Target, a rhodanese domain-containing protein from Rhodobacterales: MRSASSLAFRLLAGLGLAATLSMPVSAQEVFITQELPFFEFDNGVEFHVIERNQDTEATIPDAFAKTSRKCPPFCIQPLEVADGVSTLGELELLTFLEEKVQDGSGALIDARVETWYRGGTIPGSINIAFNLFENPDSNPFLVPVLQLFGAVQSSDGTWDFTNAKDLALFCNGPWCGQSPRAIRNLMSVGYPAEKLNYYRGGMQAWLSLGLSVHVPESS

Starting binder, a nanobody (VHH): QVQLQESGGGLVAAGGSLRLSCAASGNTFNLLSMGWYRQAPGKERELVASILAFGKGKYADSVKGRFTISRDNAKNTVYLAMASLKPEDTAVYYCAARARPPGGGSTYSVADLAYWGQGTQVTVSS

Co-folded model of the target and the binder:
Amino acid sequence: MRSASSLAFRLLAGLGLAATLSMPVSAQEVFITQELPFFEFDNGVEFHVIERNQDTEATIPDAFAKTSRKCPPFCIQPLEVADGVSTLGELELLTFLEEKVQDGSGALIDARVETWYRGGTIPGSINIAFNLFENPDSNPFLVPVLQLFGAVQSSDGTWDFTNAKDLALFCNGPWCGQSPRAIRNLMSVGYPAEKLNYYRGGMQAWLSLGLSVHVPESS
Amino acid sequence: QVQLQESGGGLVAAGGSLRLSCAASGNTFNLLSMGWYRQAPGKERELVASILAFGKGKYADSVKGRFTISRDNAKNTVYLAMASLKPEDTAVYYCAARARPPGGGSTYSVADLAYWGQGTQVTVSS
Repeated sequence: MRSASSLAFRLLAGLGLAATLSMPVSAQEVFITQELPFFEFDNGVEFHVIERNQDTEATIPDAFAKTSRKCPPFCIQPLEVADGVSTLGELELLTFLEEKVQDGSGALIDARVETWYRGGTIPGSINIAFNLFENPDSNPFLVPVLQLFGAVQSSDGTWDFTNAKDLALFCNGPWCGQSPRAIRNLMSVGYPAEKLNYYRGGMQAWLSLGLSVHVPESS
Repeated sequence: QVQLQESGGGLVAAGGSLRLSCAASGNTFNLLSMGWYRQAPGKERELVASILAFGKGKYADSVKGRFTISRDNAKNTVYLAMASLKPEDTAVYYCAARARPPGGGSTYSVADLAYWGQGTQVTVSS
């Protein structure tokens, strides 16, 4: 008796009392989660909509369909990049967009080279290719990148990250070492690990779930 | 194609409460975020509160802790519960909404608010 009542209440709660009573008038059949048909966020300059492809027969693009790649350089990456760095799934990435990107306290970084970015990216990301983080001791391009993130350089050359953004970094998939390398290079110059997040699934996982892609303007 | 109709404004004493409603009608399938703006005499229109279709509300600092935005998606209606009202809250309150464009794009300018209501007057007397 109690198990049947629990299942009935779970089903009603699973639809959500407001969602069950107040389902929107929508043709949408493929939700992100049971309670989240689509996701949106607004960073004060742009607003973004993320949803799943409603075509249940759609497949991922051929560029992401291969199951094997030479290792090196396309080696399966560890779940954790480093101590203190969080690893995000897709739902945790949506939370990062809402809580950090929306108010400007965080940034989502597409660490791929520009040609991948121009072919389609996660909505709300900015492109800073992984090679811009390399050789941090001798790389002059890293200075403006860190300043873009809100780091402040003292006259003695040391960095203050107190007001630096939280970052989430991704590349093409769990076989892509570009974003872990960028994260490790950021840590090597003192970027706090607790401000760094790794979206390990990358574009391949994003596409395999039919999530919205943004194609940046060519100009 | 979407019409927004505000209700619930009026005259209220300082310290009092009001609840604004905004019902959307017409082509509401593509509605996204909704919100409330206000314009006091001689001032620019300002954001009061906004709410995502399936997310949290956010508030202007001047109303945080006193106003609550909520939304009923089945009725396509957004509400603004206003408590501890002050004379400086006196303004015309406008409902606004974004809608996704035809074709399902993912990124748009925040300046492209698609729809506005006619406004409802809120007057707070001392």

The site centres on target strand residues E40–D42 and E46–V49 and nearby loops. The binder's CDR1 and CDR2 cover target F38 and E40, while CDR3 pairs its backbone with target V45, F47 and V49 and forms salt bridges to D42 and E51. Numbering is sequential along each chain and follows no antibody scheme. Every structure and change in binding here is computed, not measured.

## Mutant 1

Do K58→Q, T107→G and D112→E raise the starting nanobody's predicted binding?

Prediction: They don't; they lower it sharply, and the starting design remains the baseline.

No reliable pose emerges. Binder K58 and D112 only graze the target, whereas T107 lies against target E46 and hydrogen-bonds to H48 and H214. Glycine removes that side chain and loosens the backbone, making it the likeliest cause, though it is not tested alone.

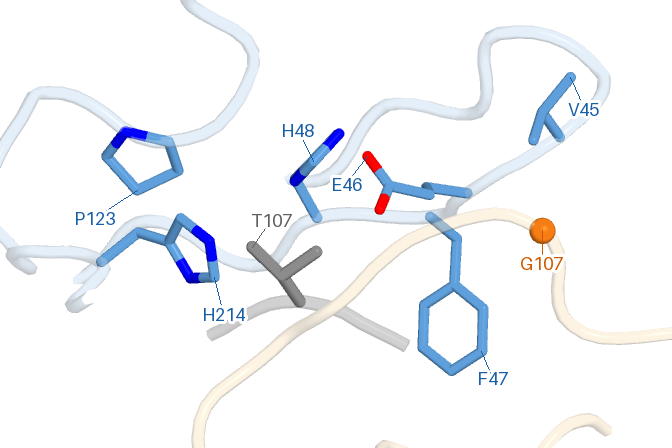
T107→G overlaid on the baseline pose near target E46, H48 and H214, with the old side chain gray, the new residue orange and target residues blue. Only one of the repeated predictions is pictured each time, with dashes for its possible hydrogen bonds; only those that persist from model to model count as bonds in the text.

## Mutant 2

Are F54→Y, Y108→W and S109→F favourable or unfavourable for modelled binding?

Prediction: Favourable. This mutant becomes the baseline.

Binder Y54 covers target L36, P37 and F38, as phenylalanine does. W108 keeps the backbone hydrogen bond and packing with target F47, and its larger ring also reaches V49. F109 rests on target E46, which serine only brushes, and binder V110 gains contact with target D42 and F47. Fuller packing along CDR3 plausibly helps, but the credit cannot be divided.

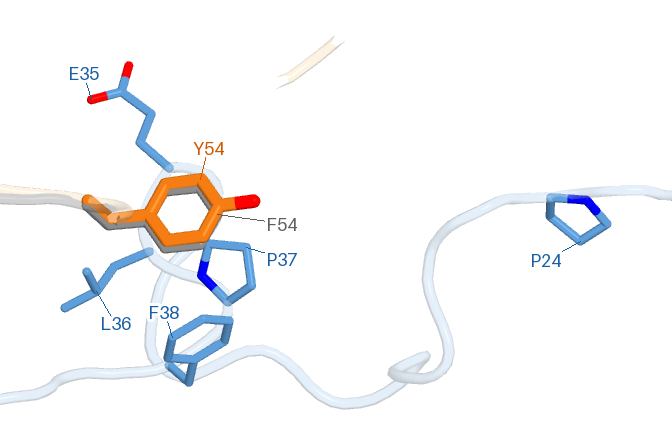
F54→Y beside target L36, P37 and F38.

## Mutant 3

With Y54→N, G103→S and F109→T, is binding expected to drop?

Prediction: Yes, steeply. The baseline stays.

The mutant cannot be placed with confidence. Small polar side chains replace the binder rings that cover target L36–F38 and E46, while binder G103 has no steady contact to lose. Since the starting design docks with serine at 109, losing the ring at 54 is the stronger suspect.

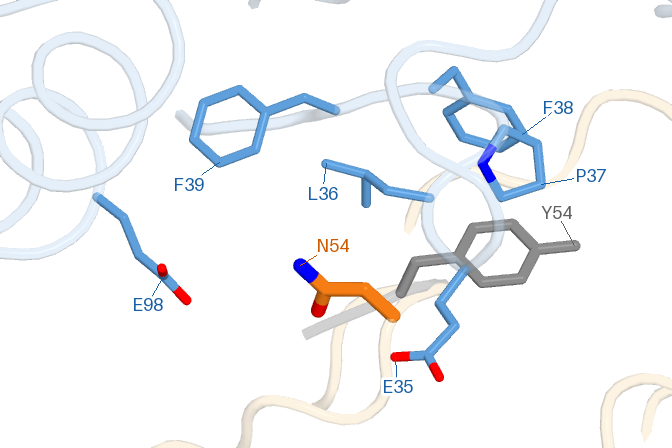
Y54→N overlaid on the baseline pose near target L36, P37 and F38.

## Mutant 4

Up, down or flat: computed binding after S106→Y, W108→I and V110→A?

Prediction: Far down. The baseline is unchanged.

The pose shifts, and CDR3 loses its backbone hydrogen bonds to target V45, F47 and V49. Binder Y106 merely skims target S212 and V213, I108 makes no lasting contact, and A110 retains only target F47. Binder T107 also lets go of target E46 and H48. Together, the substitutions appear to peel CDR3 off the strand.

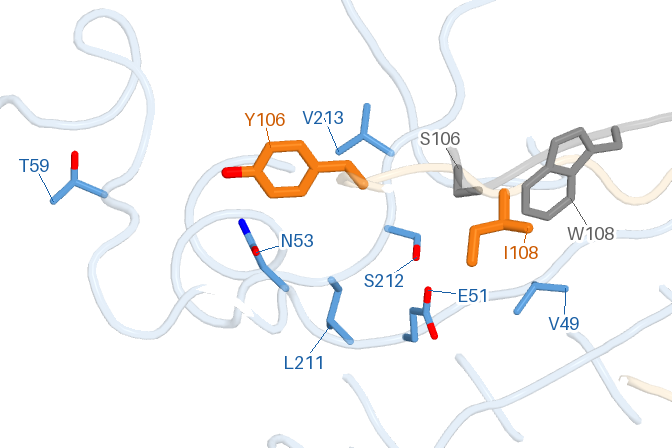
S106→Y and W108→I near target V49, S212 and V213, with the old binder overlaid on the new pose.

## Mutant 5

Does A53→K raise predicted binding?

Prediction: It doesn't; binding is about flat, and the baseline keeps alanine.

Either binder residue sits against target F38 and makes a backbone hydrogen bond to E40. Lysine gains no salt bridge despite the nearby acid, which suggests its extra length and charge go unused.

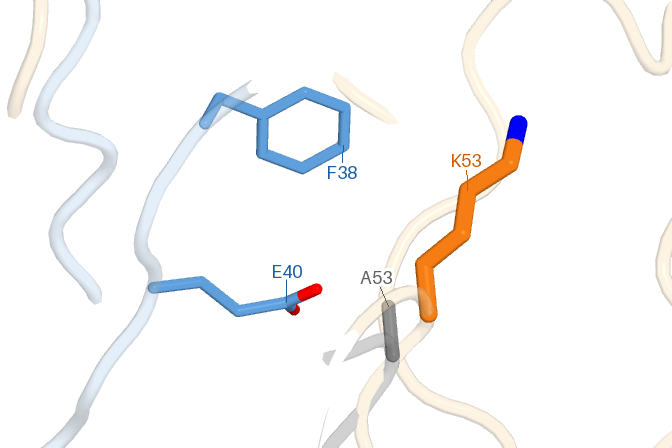
A53→K beside target F38 and E40.

## Mutant 6

Is the combination L32→Y, Y54→E and R98→L favourable or unfavourable for modelled binding?

Prediction: Strongly unfavourable, so it is not kept.

No dependable pose results, leaving only the old contacts to reason from. Tyrosine may crowd the space binder L32 fills among target F38, F47 and V49. Glutamate at 54 brings charge to a nonpolar patch, and leucine cannot replace binder R98's salt bridge to target D42. Any of these could contribute.

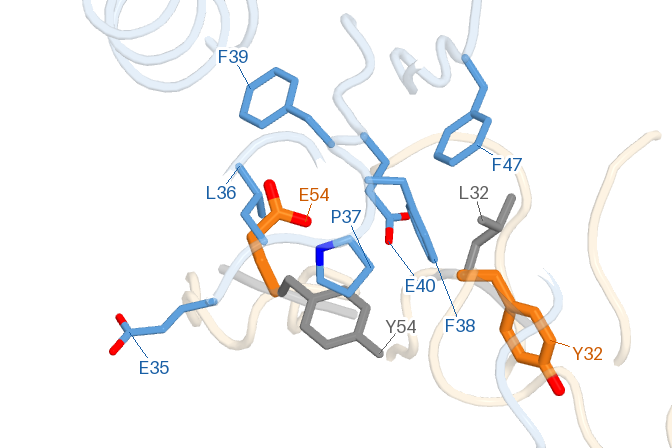
L32→Y and Y54→E overlaid on the baseline pose near target L36, P37, F38 and F47.

## Mutant 7

Does computed binding drop with L32→I, R98→Y and F109→W?

Prediction: Yes, it drops a long way. The baseline stands.

The binder's placement becomes uncertain. Tyrosine at 98 lacks the charge to pair with target D42, isoleucine at 32 branches closer to the backbone and may fit target F38 and F47 poorly, and tryptophan at 109 adds bulk by target E46. Like mutant 6, this changes both binder L32 and R98, so their effects remain entangled.

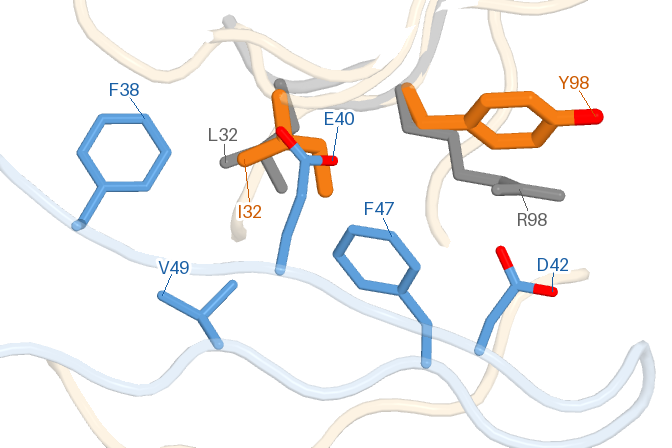
L32→I and R98→Y overlaid on the baseline pose near target F38, D42, F47 and V49.

## Mutant 8

Up, down or flat: expected binding after L32→G?

Prediction: Down, and by a lot. The baseline keeps leucine.

This substitution alone leaves no credible pose. Binder L32 spans target F38, F47 and V49, and glycine has no side chain to cover them. Leucine probably serves as a hydrophobic anchor, although added flexibility in CDR1 may also matter.

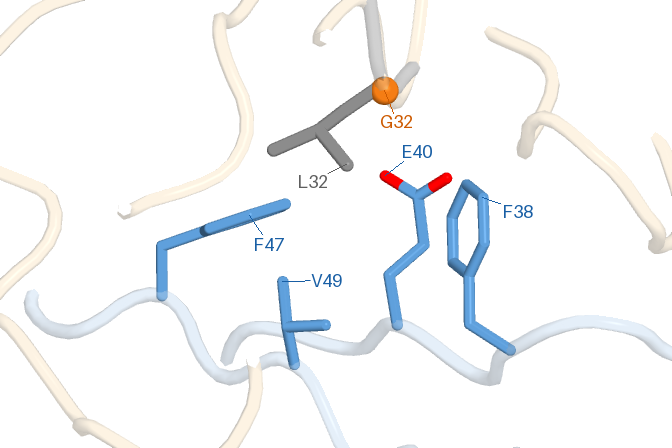
L32→G overlaid on the baseline pose near target F38, F47 and V49.

## Mutant 9

Do L52→P, R100→Y and V110→N raise modelled binding?

Prediction: They don't; they lower it greatly, and none is carried forward.

No trustworthy complex is found. Proline may distort the binder backbone beside target E40, and tyrosine cannot form R100's salt bridge with target E51. Asparagine puts a polar amide where binder V110 nestles against target D42 and G44–F47. Their separate costs are unknown.

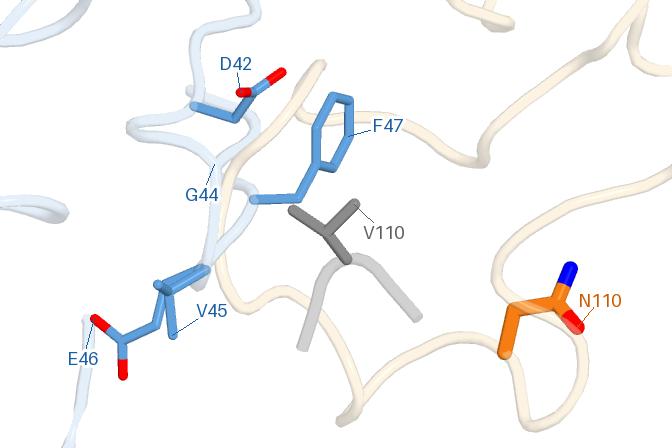
V110→N overlaid on the baseline pose near target D42 and G44–F47.

## Mutant 10

Is L52→F favourable or unfavourable for predicted binding?

Prediction: Favourable. F52 joins the baseline.

Leucine rests on target E40 alone, whereas phenylalanine also reaches F41 and Q102. Binder L32 gains contact with target E40 as well. This substitution is isolated and earns the credit, probably because its broad ring covers surface that leucine cannot reach.

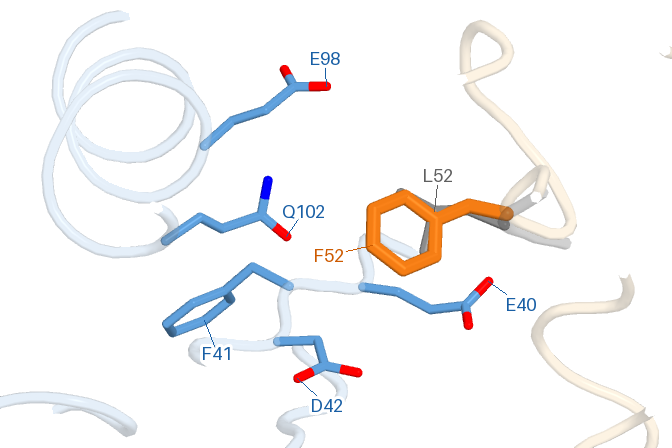
L52→F beside target E40, F41 and Q102.

## Mutant 11

With W108→Y, A111→G and D112→E, is binding expected to drop?

Prediction: Yes, it drops. Mutant 10 remains the baseline.

Binder Y108 preserves the backbone hydrogen bond to target F47 but leans on that residue instead of V49. Binder V110 and L113 both lose contact with target F47. Positions 111 and 112 make no steady contact before or after, so the smaller ring at 108 is the most direct explanation, though an unproven one.

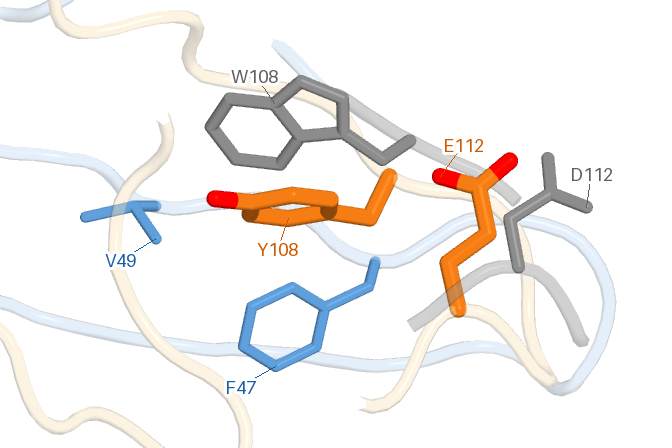
W108→Y and D112→E with target F47 and V49.

## Mutant 12

Up, down or flat: computed binding after F29→L, L32→V and R100→K?

Prediction: Down. The baseline holds.

Binder position 29 only grazes target V25 either way. K100 preserves the salt bridge to target E51 and adds contact with V49, while the shorter binder V32 keeps target F38, E40 and F47 but loses V49. Reduced reach at 32 would fit mutant 8, although the other substitutions may contribute.

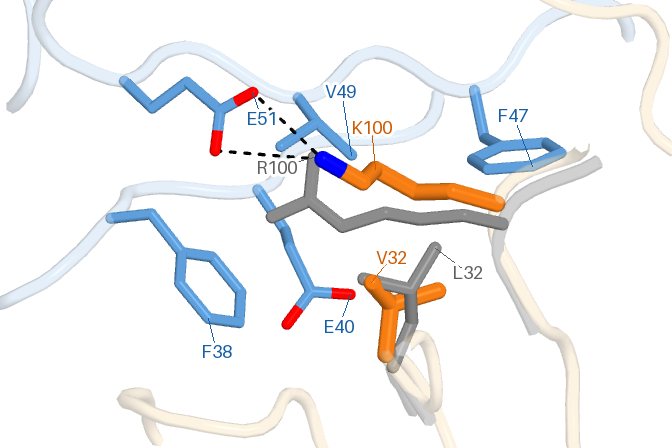
L32→V and R100→K beside target F38, F47, V49 and E51.

## Mutant 13

Do F29→S, A53→L and W108→T raise predicted binding?

Prediction: They don't; they lower it. The baseline is retained.

Binder S29 settles against target V25, and L53 keeps alanine's contacts. The pose shifts, however, and T108 leaves target F47 and V49 for V213. Binder S106 loses its hydrogen bonds to target V49 and V213, and T107 its packing on target E46. As in mutant 4, removing the ring at 108 seems to unseat CDR3.

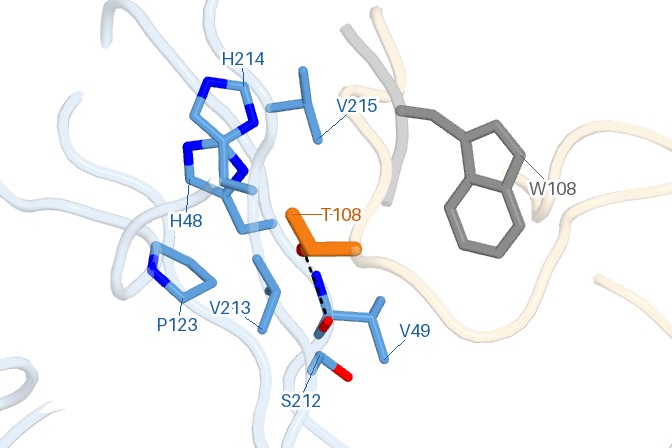
W108→T near target V49, V213 and H214, with the old binder overlaid on the new pose.

## Mutant 14

Are A99→G, F109→M and D112→E favourable or unfavourable for modelled binding?

Prediction: Favourable. All three enter the baseline.

Binder positions 99 and 112 have no steady contact before or after, and M109 only brushes target V45–F47, where phenylalanine lies against V45 and E46. Binder P101 gains contact with target F47 as binder L113 loses it. These contacts do not explain the gain. D112→E also occurs in mutants 1 and 11, so a group's outcome need not describe each member.

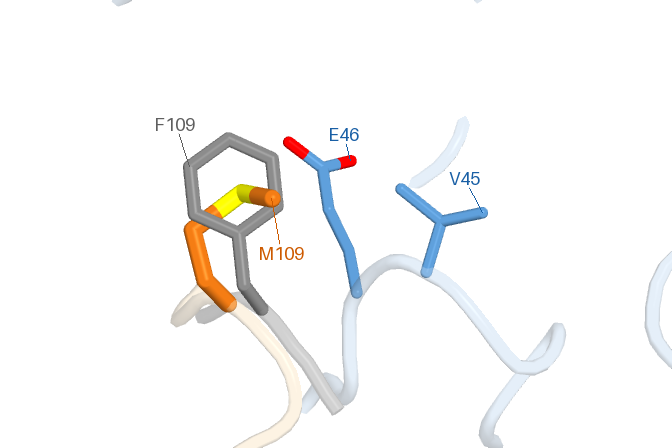
F109→M beside target V45 and E46.

## What the target wants

The best design overall is mutant 14: QVQLQESGGGLVAAGGSLRLSCAASGNTFNLLSMGWYRQAPGKERELVASIFAYGKGKYADSVKGRFTISRDNAKNTVYLAMASLKPEDTAVYYCAARGRPPGGGSTWMVAELAYWGQGTQVTVSS

It carries L52→F, F54→Y, A99→G, Y108→W, S109→M and D112→E relative to the start. Its predicted binding is far better, and its interface is modelled with confidence.

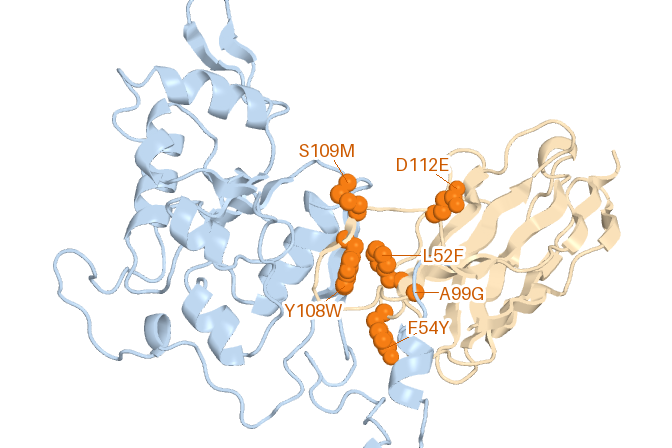
The whole final complex, with the target pale blue, the binder pale orange and side chains that differ from the start as orange spheres.

The predictions favour a binder that covers the target's nonpolar F38, F47 and V49 while pairing its backbone with the V45–V49 stretch. The clearest evidence, from single substitutions, supports leucine at binder 32 and phenylalanine at 52, with position 53 tolerating alanine or lysine.

Grouped substitutions suggest an aromatic ring at binder 54 over target L36–F38, and another at 108, preferably tryptophan. They also favour keeping binder S106, T107 and V110 along the strand, and positive charges at 98 and 100 facing target D42 and E51. Binder position 109 appears more permissive.

The predictions argue most directly against glycine at binder 32, and every other replacement there also belongs to a poorer mutant. With less certainty, they discourage small polar or acidic residues at 54, nonaromatic residues at 108, glycine at 107, proline at 52 and the loss of either salt bridge.